Refining a nanobody against a ketosteroid isomerase-like protein

The target is a ketosteroid isomerase-like protein from Cyclobacteriaceae, and the binder is a nanobody of 116 residues. Every structure and every binding outcome described here is computed; none has been measured. Residues are numbered sequentially along each chain, not by an antibody scheme.

Target sequence: MKNSIFLLLLLSIAGCATESRYTQQSAEIDSIKAAIGHYVNGDWDAYSANYADGATIFFNATEENPATVAETIAAQKLSIEPLSTYSFDRDKEDLEMVVTDEGETWVNYWGTWKGTLAATGEEFVIPVHLTYQFVDGKVVKAYGYWNNTAIQMALMELQEASEMAAMETSE

Starting binder sequence: QVQLVESGGGLVQPRGSLRLSCAASGFFISNYIMSWYRQAPGKEREMVSTIDSSDGSTNYSDSVKGRFTISRDNAKNTVYLHMNSLKPEDTAVYYCNAFTMWDNPWGQGTQVTVSS

Predicted structure:
């Protein structure tokens, strides 16, 4: 009697949750976790394999300024050159997958990027939000948002110092 | 402060030539993807040419291939657009752009007018 009642309650709970359009576990989520690892390790071929041909990327960009996967990888490579270390905090990342009313699959990522400027040893901690539309297991569209102000100002100061040193040596 | 300053625009005859310059300050152009864009009145801004500093490759829109050449001089921190065989359709404001994950600055543009 008690086991039969418990079984009926479990079936009721399972039936109520059968058509969720939200999850925190999926193959698409695993693909984004892997892509972040590929970025950190500099595995750019593996990084690009997550993207469909013709994918459009909007990292801190307006809709008028899409980037290709190739352009994004090139920009990422250039962006890490002045750094002695860079990483994402894998212990504190949050990911979710949603299916919209129109049937689109989106993975959302919240995490923290950390980097160290090689020339000064200055550390930067940047909260990052990324979102990805998946079709047939590949990213077709990506958006990213983060605040670059501190690292942009630090890089500008390094370049200005280099220009001033060059002028002094040419006197 | 980060700045891109275009120069070299002007009025030119059809089939003429012009060289645009984009002088950068506050960053090293060798650390950026450098591009030229243009915008004609009433039209959307379009890519003209890009130089990818990660592998040195260049790219051009179909409308300018074989006529325009992008180049850079890292010592002068300057990007160039050499424009040959100019057409009235090339009339636009030309913008310099620099791109990394940390910054995406734009110049204020230089006017190129090809007389009809």
């Amino acid at each position: 009697m008690k086991n039969s009642i418990f079984l009926l309650l479990l079936l009721s709970i399972a039936g109520c949750a059968t058509e969720s359009r939200y999850t925190q576990q999926s193959a698409e989520i695993d693909s984004i976790k892997a892509a972040i690892g590929h970025y950190v390790n500099g595995d750019w071929d593996a990084y690009s394999a997550n993207y469909a041909d013709g994918a459009t990327i909007f990292f801190n960009a307006t809709e008028e300024n899409p980037a290709t996967v190739a352009e994004t990888i090139a920009a990422q490579k250039l962006s890490i050159e002045p750094l002695s270390t860079y990483s994402f905090d894998r212990d504190k990342e949050d990911l979710e997958m949603v299916v919209t009313d129109e049937g689109e699959t989106w993975v959302n990522y919240w995490g923290t990027w950390k980097g160290t400027l090689a020339a000064t040893g200055e550390e930067f901690v940047i909260p990052v939000h990324l979102t990805y539309q998946f079709v047939d297991g590949k990213v077709v569209k990506a958006y990213g948002y983060w605040n670059n102000t501190a690292i942009q100002m630090a890089l500008m100061e390094l370049q200005e110092a280099s220009e001033m040193a060059a002028m002094e040596t040419s006197e | 402060q980060v700045q891109l300053v275009e120069s070299g625009g002007g009025l030119v005859q059809p089939r003429g030539s012009l060289r645009l310059s984009c002088a950068a300050s506050g960053f090293f152009i060798s650390n950026y993807i450098m591009s030229w864009y243009r915008q004609a009145p009433g039209k959307e801004r379009e890519m003209v040419s890009t130089i990818d500093s990660s592998d040195g490759s260049t790219n051009y829109s179909d409308s300018v291939k074989g006529r325009f050449t992008i180049s850079r001089d890292n010592a002068k921190n300057t990007v160039y657009l050499h424009m040959n065989s100019l057409k009235p359709e090339d009339t636009a404001v030309y913008y310099c752009n620099a791109f990394t994950m940390w910054d995406n600055p734009w110049g204020q543009g230089t006017q190129v007018t090809v007389s009809s």

In the starting model, the binder's third loop, CDR3, does much of the work. M101 sits among the target's F59, A75, Q76, S79 and W146, and its backbone hydrogen-bonds to S79, W146 and N148. Beside it, W102 rests against S79, W113, N148, I151 and L155, while its side chain hydrogen-bonds to the backbone of S79. F99 lies against A67 and A75, and D103 hydrogen-bonds to Q152. From CDR1, I33 meets E71, A74, A75 and L78, and F28 meets Q159 and S162. The framework adds V2 against M156, and R45 and W106 at N65. This design is the first template, and each variant below is compared with the template of its moment.

The first variant carries one CDR2 substitution, D52N. Per the run, it appears to boost binding, and it becomes the template. The contacts say little about why: D52 only grazes the target's A74, and N52 only grazes L78. One possible reason is charge, since asparagine removes a negative charge from a loop facing a surface that includes the acids E71 and E81.

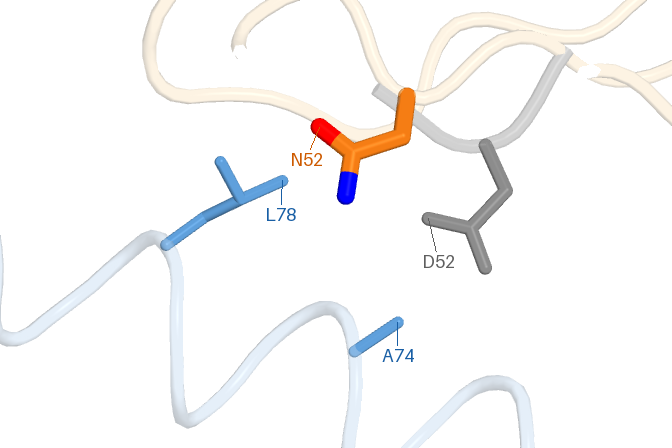
Close-up of D52N, with the old side chain in gray, the new one in orange, and the target's A74 and L78 in blue. Only one of the repeated predictions is pictured each time, with dashes for its possible hydrogen bonds; the text counts only contacts that most of the models share.

The next variant pairs F28G in CDR1 with W102F in CDR3. Adding both to the binder should make binding much weaker, so the template stays. F28 lies against the target's L158, Q159 and S162, and W102 fills its place around S79, W113 and I151. The model finds no reliable placement for the changed design. Glycine has no side chain to offer, and phenylalanine cannot form tryptophan's side-chain hydrogen bond, but the pair does not show which loss matters more.

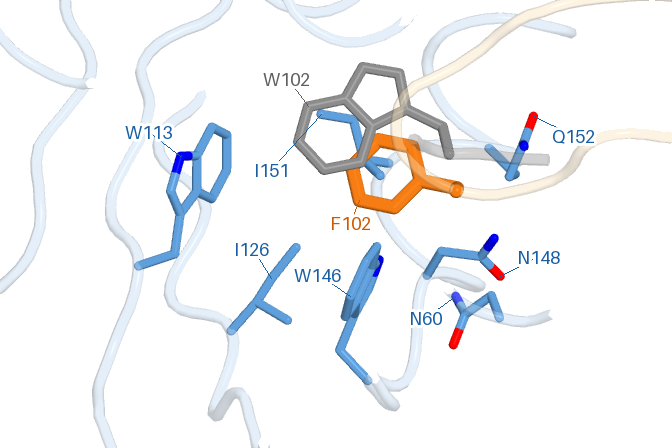
Close-up of W102F, with the target's N60, W113, I126, W146, N148, I151 and Q152.

Three substitutions come together next: F28Y in CDR1, with N52P and S54D in CDR2. A quick pass suggests that they hurt binding badly, and the variant is set aside. In the template, S54 hydrogen-bonds to the target's E81, whereas N52 merely grazes L78. An aspartate at 54 would bring one acid toward another, a plausible source of repulsion, but the three changes cannot be separated and the new pose is not dependable.

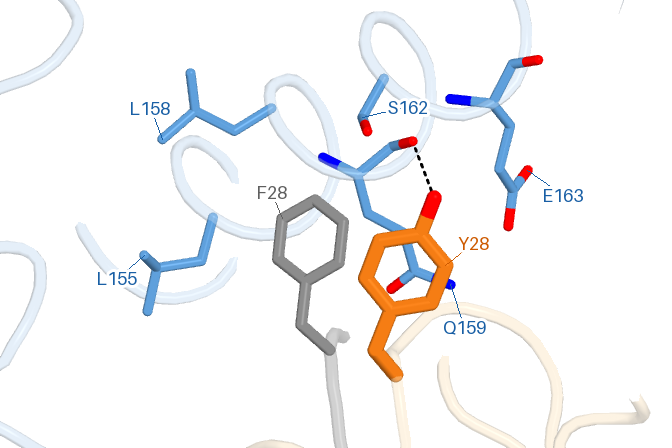
Close-up of F28Y, with the target's L155, L158, Q159, S162 and E163.

It is N31F, in CDR1, whose consequences for binding are considered now: binding is predicted to improve, and the substitution is carried forward. N31 makes only light contact with the target's L78 and E81; F31 rests firmly against E81 and P82. An aromatic ring probably suits the proline better than a small polar group does. Elsewhere, the backbone of G26 gains a hydrogen bond to Q159 and the side chain of T100 gains one to the backbone of A75, while M101 loses its backbone bond to S79.

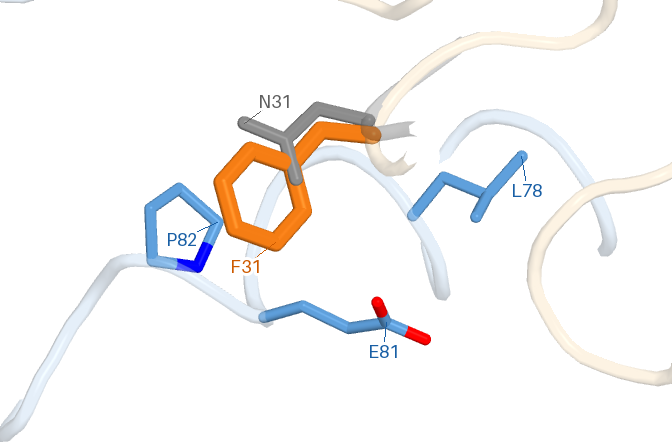
Close-up of N31F, with the target's L78, E81 and P82.

The following variant combines F31N, which restores the original CDR1 residue, with W102F. Per the run, the pair appears to compromise binding severely, and the template keeps F31 and W102. The first change gives up the ring against the target's E81 and P82; the second gives up the indole among S79, W113, N148, I151 and L155. Either loss could contribute, and no trustworthy pose remains to divide the blame.

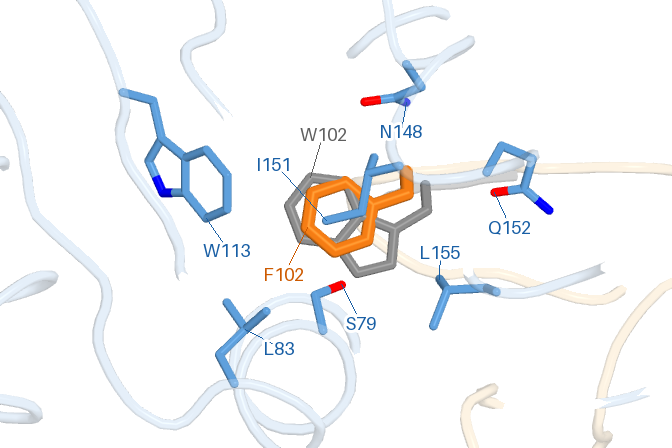
Close-up of W102F, with the target's S79, L83, W113, N148, I151, Q152 and L155.

Y32F and F99W are tried together, one in CDR1 and one in CDR3. Adding them to the binder should make binding much weaker, and neither is kept. Y32 has only a slight contact with the target's L78, while F99 lies against A75. Tryptophan may be too bulky beside that small alanine, but this is a guess, because the tyrosine's hydroxyl is lost at the same time and the modelled pose is unreliable.

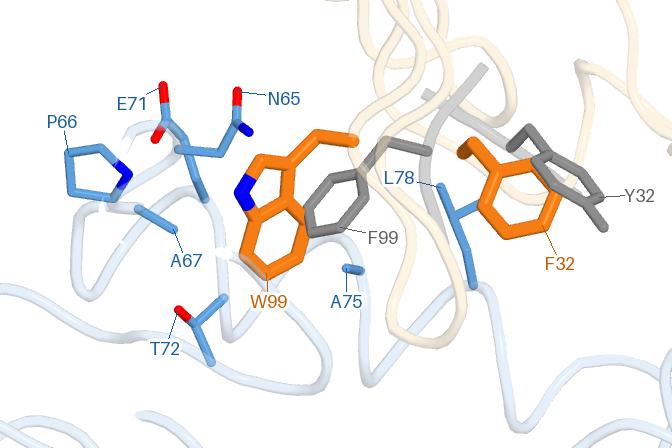
Close-up of F99W and Y32F, with the target's N65, P66, A67, E71, T72, A75 and L78.

W102Y stands alone in the next variant. A quick pass suggests that it hurts binding badly, so W102 remains. Here the effect belongs to a single position. Tyrosine is aromatic and can still hydrogen-bond, yet it is smaller than tryptophan, which suggests that the full indole is needed among the target's S79, W113, N148, I151 and L155. No confident new contacts are available to test that reading.

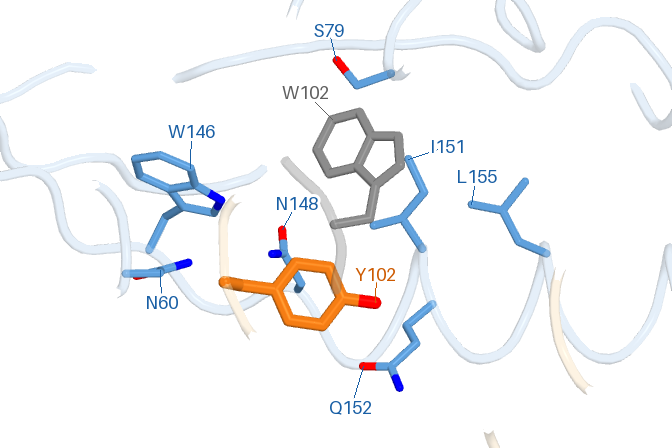
Close-up of W102Y, laid onto the earlier design's pose, with the target's N60, S79, W146, N148, I151, Q152 and L155.

It is S54Y, in CDR2, whose consequences come next: binding is predicted to worsen, though not drastically, and the template is unchanged. S54 hydrogen-bonds to the target's E81. Y54 loses that bond and leans on L78 instead. The exchange suggests that greasy contact with the leucine does not repay the lost polar contact with the acid.

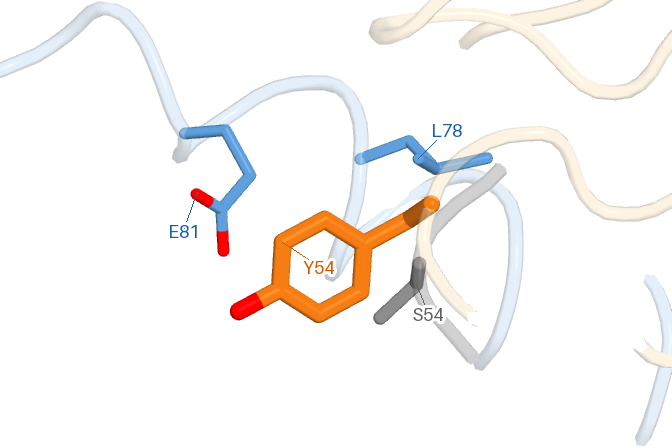
Close-up of S54Y, with the target's L78 and E81.

Y32H and F99T now change the same two positions as an earlier pair, this time to more polar residues. Per the run, they appear to compromise binding severely, and both are dropped. Threonine is smaller and less greasy than the phenylalanine that rests against the target's A75, which may cost packing. The histidine replaces a tyrosine that only grazes L78, and its share of the loss is unknown.

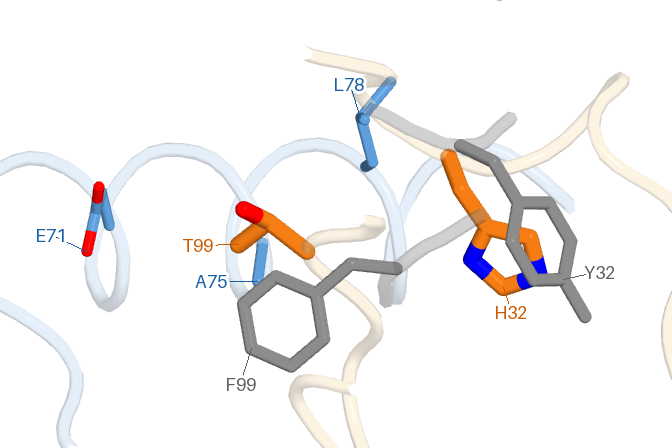
Close-up of F99T and Y32H, with the target's E71, A75 and L78.

Another pair joins F31N to F99I. Adding it to the binder should make binding much weaker, and the template stands. Isoleucine is still hydrophobic but lacks the aromatic ring that F99 sets against the target's A75, while N31 gives up the ring beside E81 and P82. Losing two aromatic side chains at once is a reasonable explanation, though not one that ranks them.

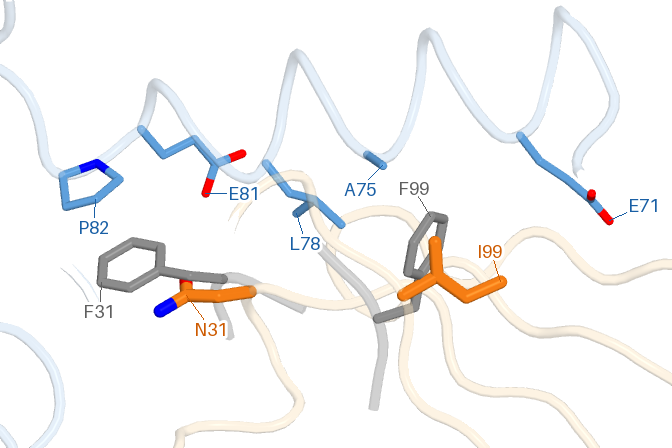
Close-up of F31N and F99I, with the target's E71, A75, L78, E81 and P82.

F27L and Y32F alter two CDR1 aromatics. A quick pass suggests that they hurt binding badly, and they are not adopted. The visible contacts do not explain so large an effect: F27 just brushes the target's Q159, and Y32 just brushes L78. The residues may matter more to the loop's own shape than to direct contact, but the model offers no firm pose to confirm it.

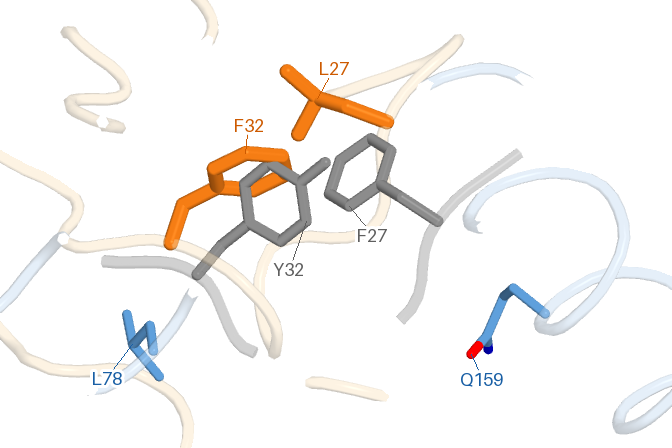
Close-up of Y32F and F27L, with the target's L78 and Q159.

The next variant unites F27Y in CDR1 with T100A in CDR3. These are the substitutions whose consequences matter here: binding is predicted to worsen greatly, and the template is retained. The side chain of T100 hydrogen-bonds to the backbone of the target's A75 and S79, and alanine cannot do so. That loss may contribute, but F27Y changes alongside it and the resulting pose is uncertain.

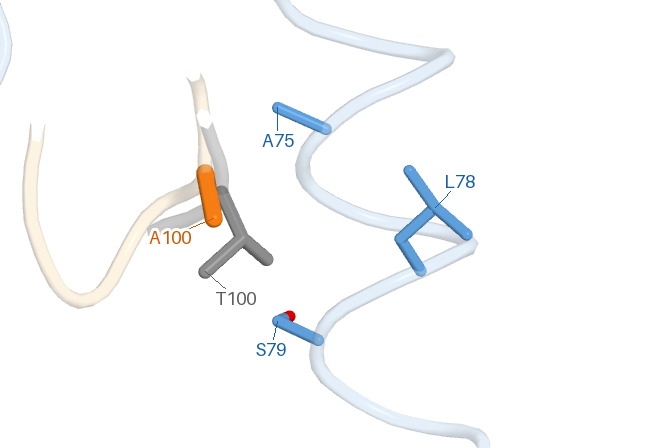
Close-up of T100A, with the target's A75, L78 and S79.

S30R and S54K bring two basic residues to the CDR1 and CDR2 loops. Per the run, they appear to boost binding, and both enter the template. K54 replaces the serine's hydrogen bond to the target's E81 with a salt bridge, and also lies along L78. Opposite charges make this a natural match. R30 still only grazes L78, so its own contribution is unclear.

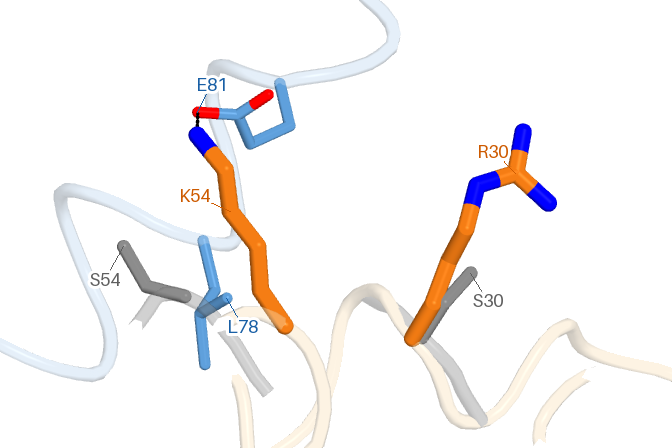
Close-up of S54K and S30R, with the target's L78 and E81.

F31Y, Y32D and T100D are then made together. Adding them to the binder should make binding weaker, and the template is left alone. Y31 keeps the contact with the target's E81 and P82, and D32 still brushes L78, but D100 loses the side-chain hydrogen bond to the backbone of A75. F99 gains contact with E71, and M101 regains its backbone bond to S79, evidently without compensating. Two new negative charges near an acidic surface may be the cost.

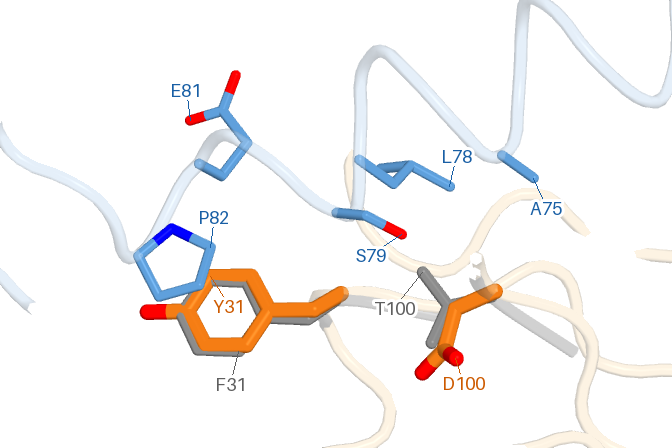
Close-up of F31Y and T100D, with the target's A75, L78, S79, E81 and P82.

T100S and D103G both fall in CDR3. A quick pass suggests that they help binding, and they are carried forward. The contacts do not plainly explain it: S100 only skims the target's A75 and S79, G103 only skims N148 and Q152, and M101 regains a backbone hydrogen bond to S79 but leaves A75. Removing the acid at 103 may ease the charge balance, as may have happened at position 52.

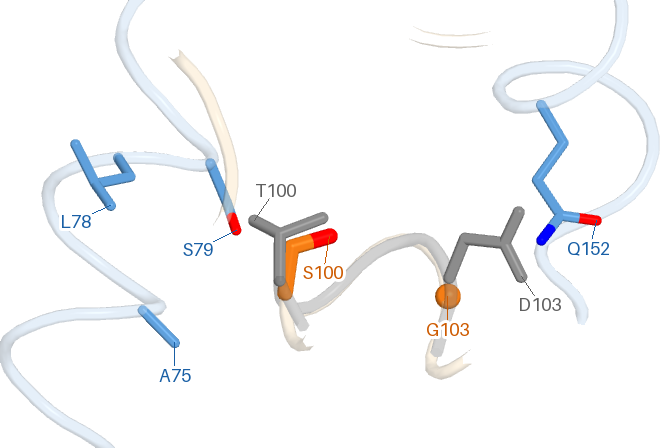
Close-up of T100S and D103G, with the target's A75, L78, S79 and Q152.

It is the trio F31N, I33L and F99K whose consequences follow: binding is predicted to improve, and all three join the template. N31 keeps contact with the target's P82 but not E81; L33 meets E71 and A74; K99 lies lightly near A67, E71 and A75. S100 now hydrogen-bonds to S79, M101 returns to A75, and N104 hydrogen-bonds to the backbone of F59. A positive charge near E71 is one plausible benefit, though the trio is not separated.

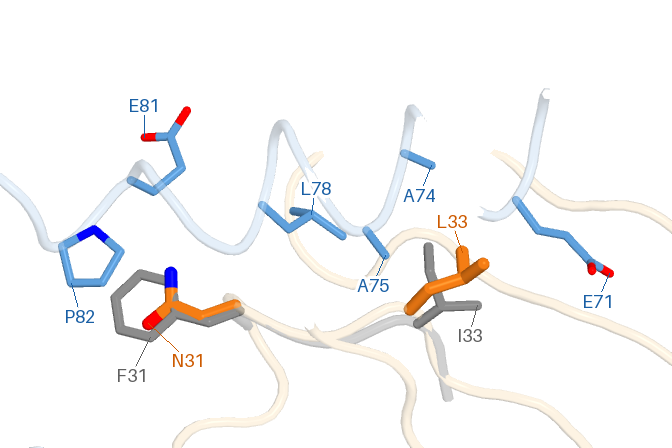
Close-up of F31N and I33L, with the target's E71, A74, A75, L78, E81 and P82.

Y32D is now tested alone. Per the run, it appears to compromise binding severely, and Y32 stays. The tyrosine's slight contact with the target's L78 cannot account for so large a loss. An acid is a poor substitute for an aromatic beside a leucine and near E81, which may be part of the answer.

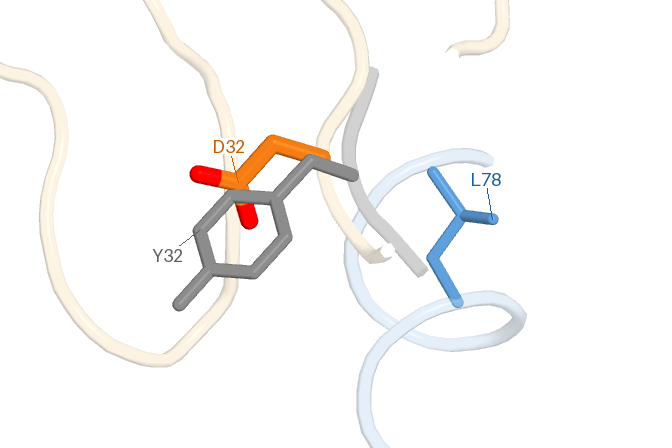
Close-up of Y32D, with the target's L78.

The best design overall is therefore the template that holds N52, R30, K54, S100, G103, L33 and K99, with N31 back as it began. It is predicted to bind far better than the starting design.

Final binder sequence: QVQLVESGGGLVQPRGSLRLSCAASGFFIRNYLMSWYRQAPGKEREMVSTINSKDGSTNYSDSVKGRFTISRDNAKNTVYLHMNSLKPEDTAVYYCNAKSMWGNPWGQGTQVTVSS

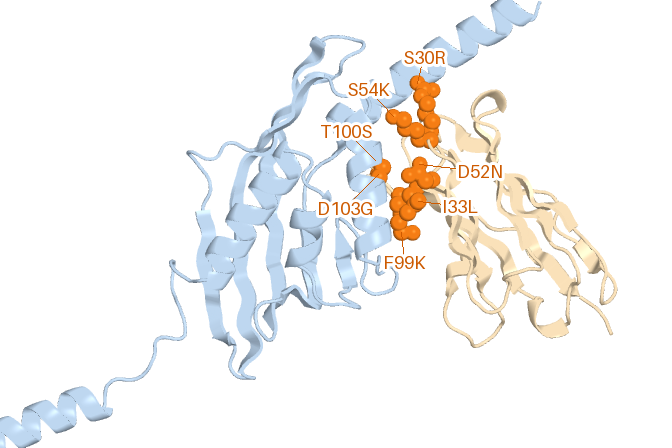
The whole final complex, with the target in pale blue, the binder in pale orange, and the side chains that differ from the start as orange spheres.

What this target wants, as far as the predictions show, is a CDR3 anchored by M101 and W102. W102 is the clearest case: tyrosine alone is predicted to be very costly, and phenylalanine fails in both combinations that include it. M101 is never changed, but its contacts with F59, A75, Q76, S79 and W146 recommend leaving it in place.

Around that anchor, the predictions favor basic or neutral side chains over acidic ones. Position 54 faces E81 and suits lysine; tyrosine is worse there, and aspartate appears only in a failed trio. Asparagine is preferred to aspartate at 52. Lysine at 99 and glycine at 103 arrive in favorable combinations, so their individual value is less certain. At 99, tryptophan, threonine and isoleucine all appear in losing pairs.

In CDR1, Y32 is best kept: aspartate alone is predicted to be very harmful, and phenylalanine and histidine occur only in losing pairs. F27 and F28 also merit caution, since every variant that changes them fares much worse, always with other substitutions present. Position 31 depends on context, with phenylalanine favored early and asparagine accepted later beside L33 and K99. At 100, serine fits a favorable pair, while alanine and aspartate appear only in losing combinations. The safest course is to protect the aromatic anchor, place positive charge near E81, and avoid adding acids to this face.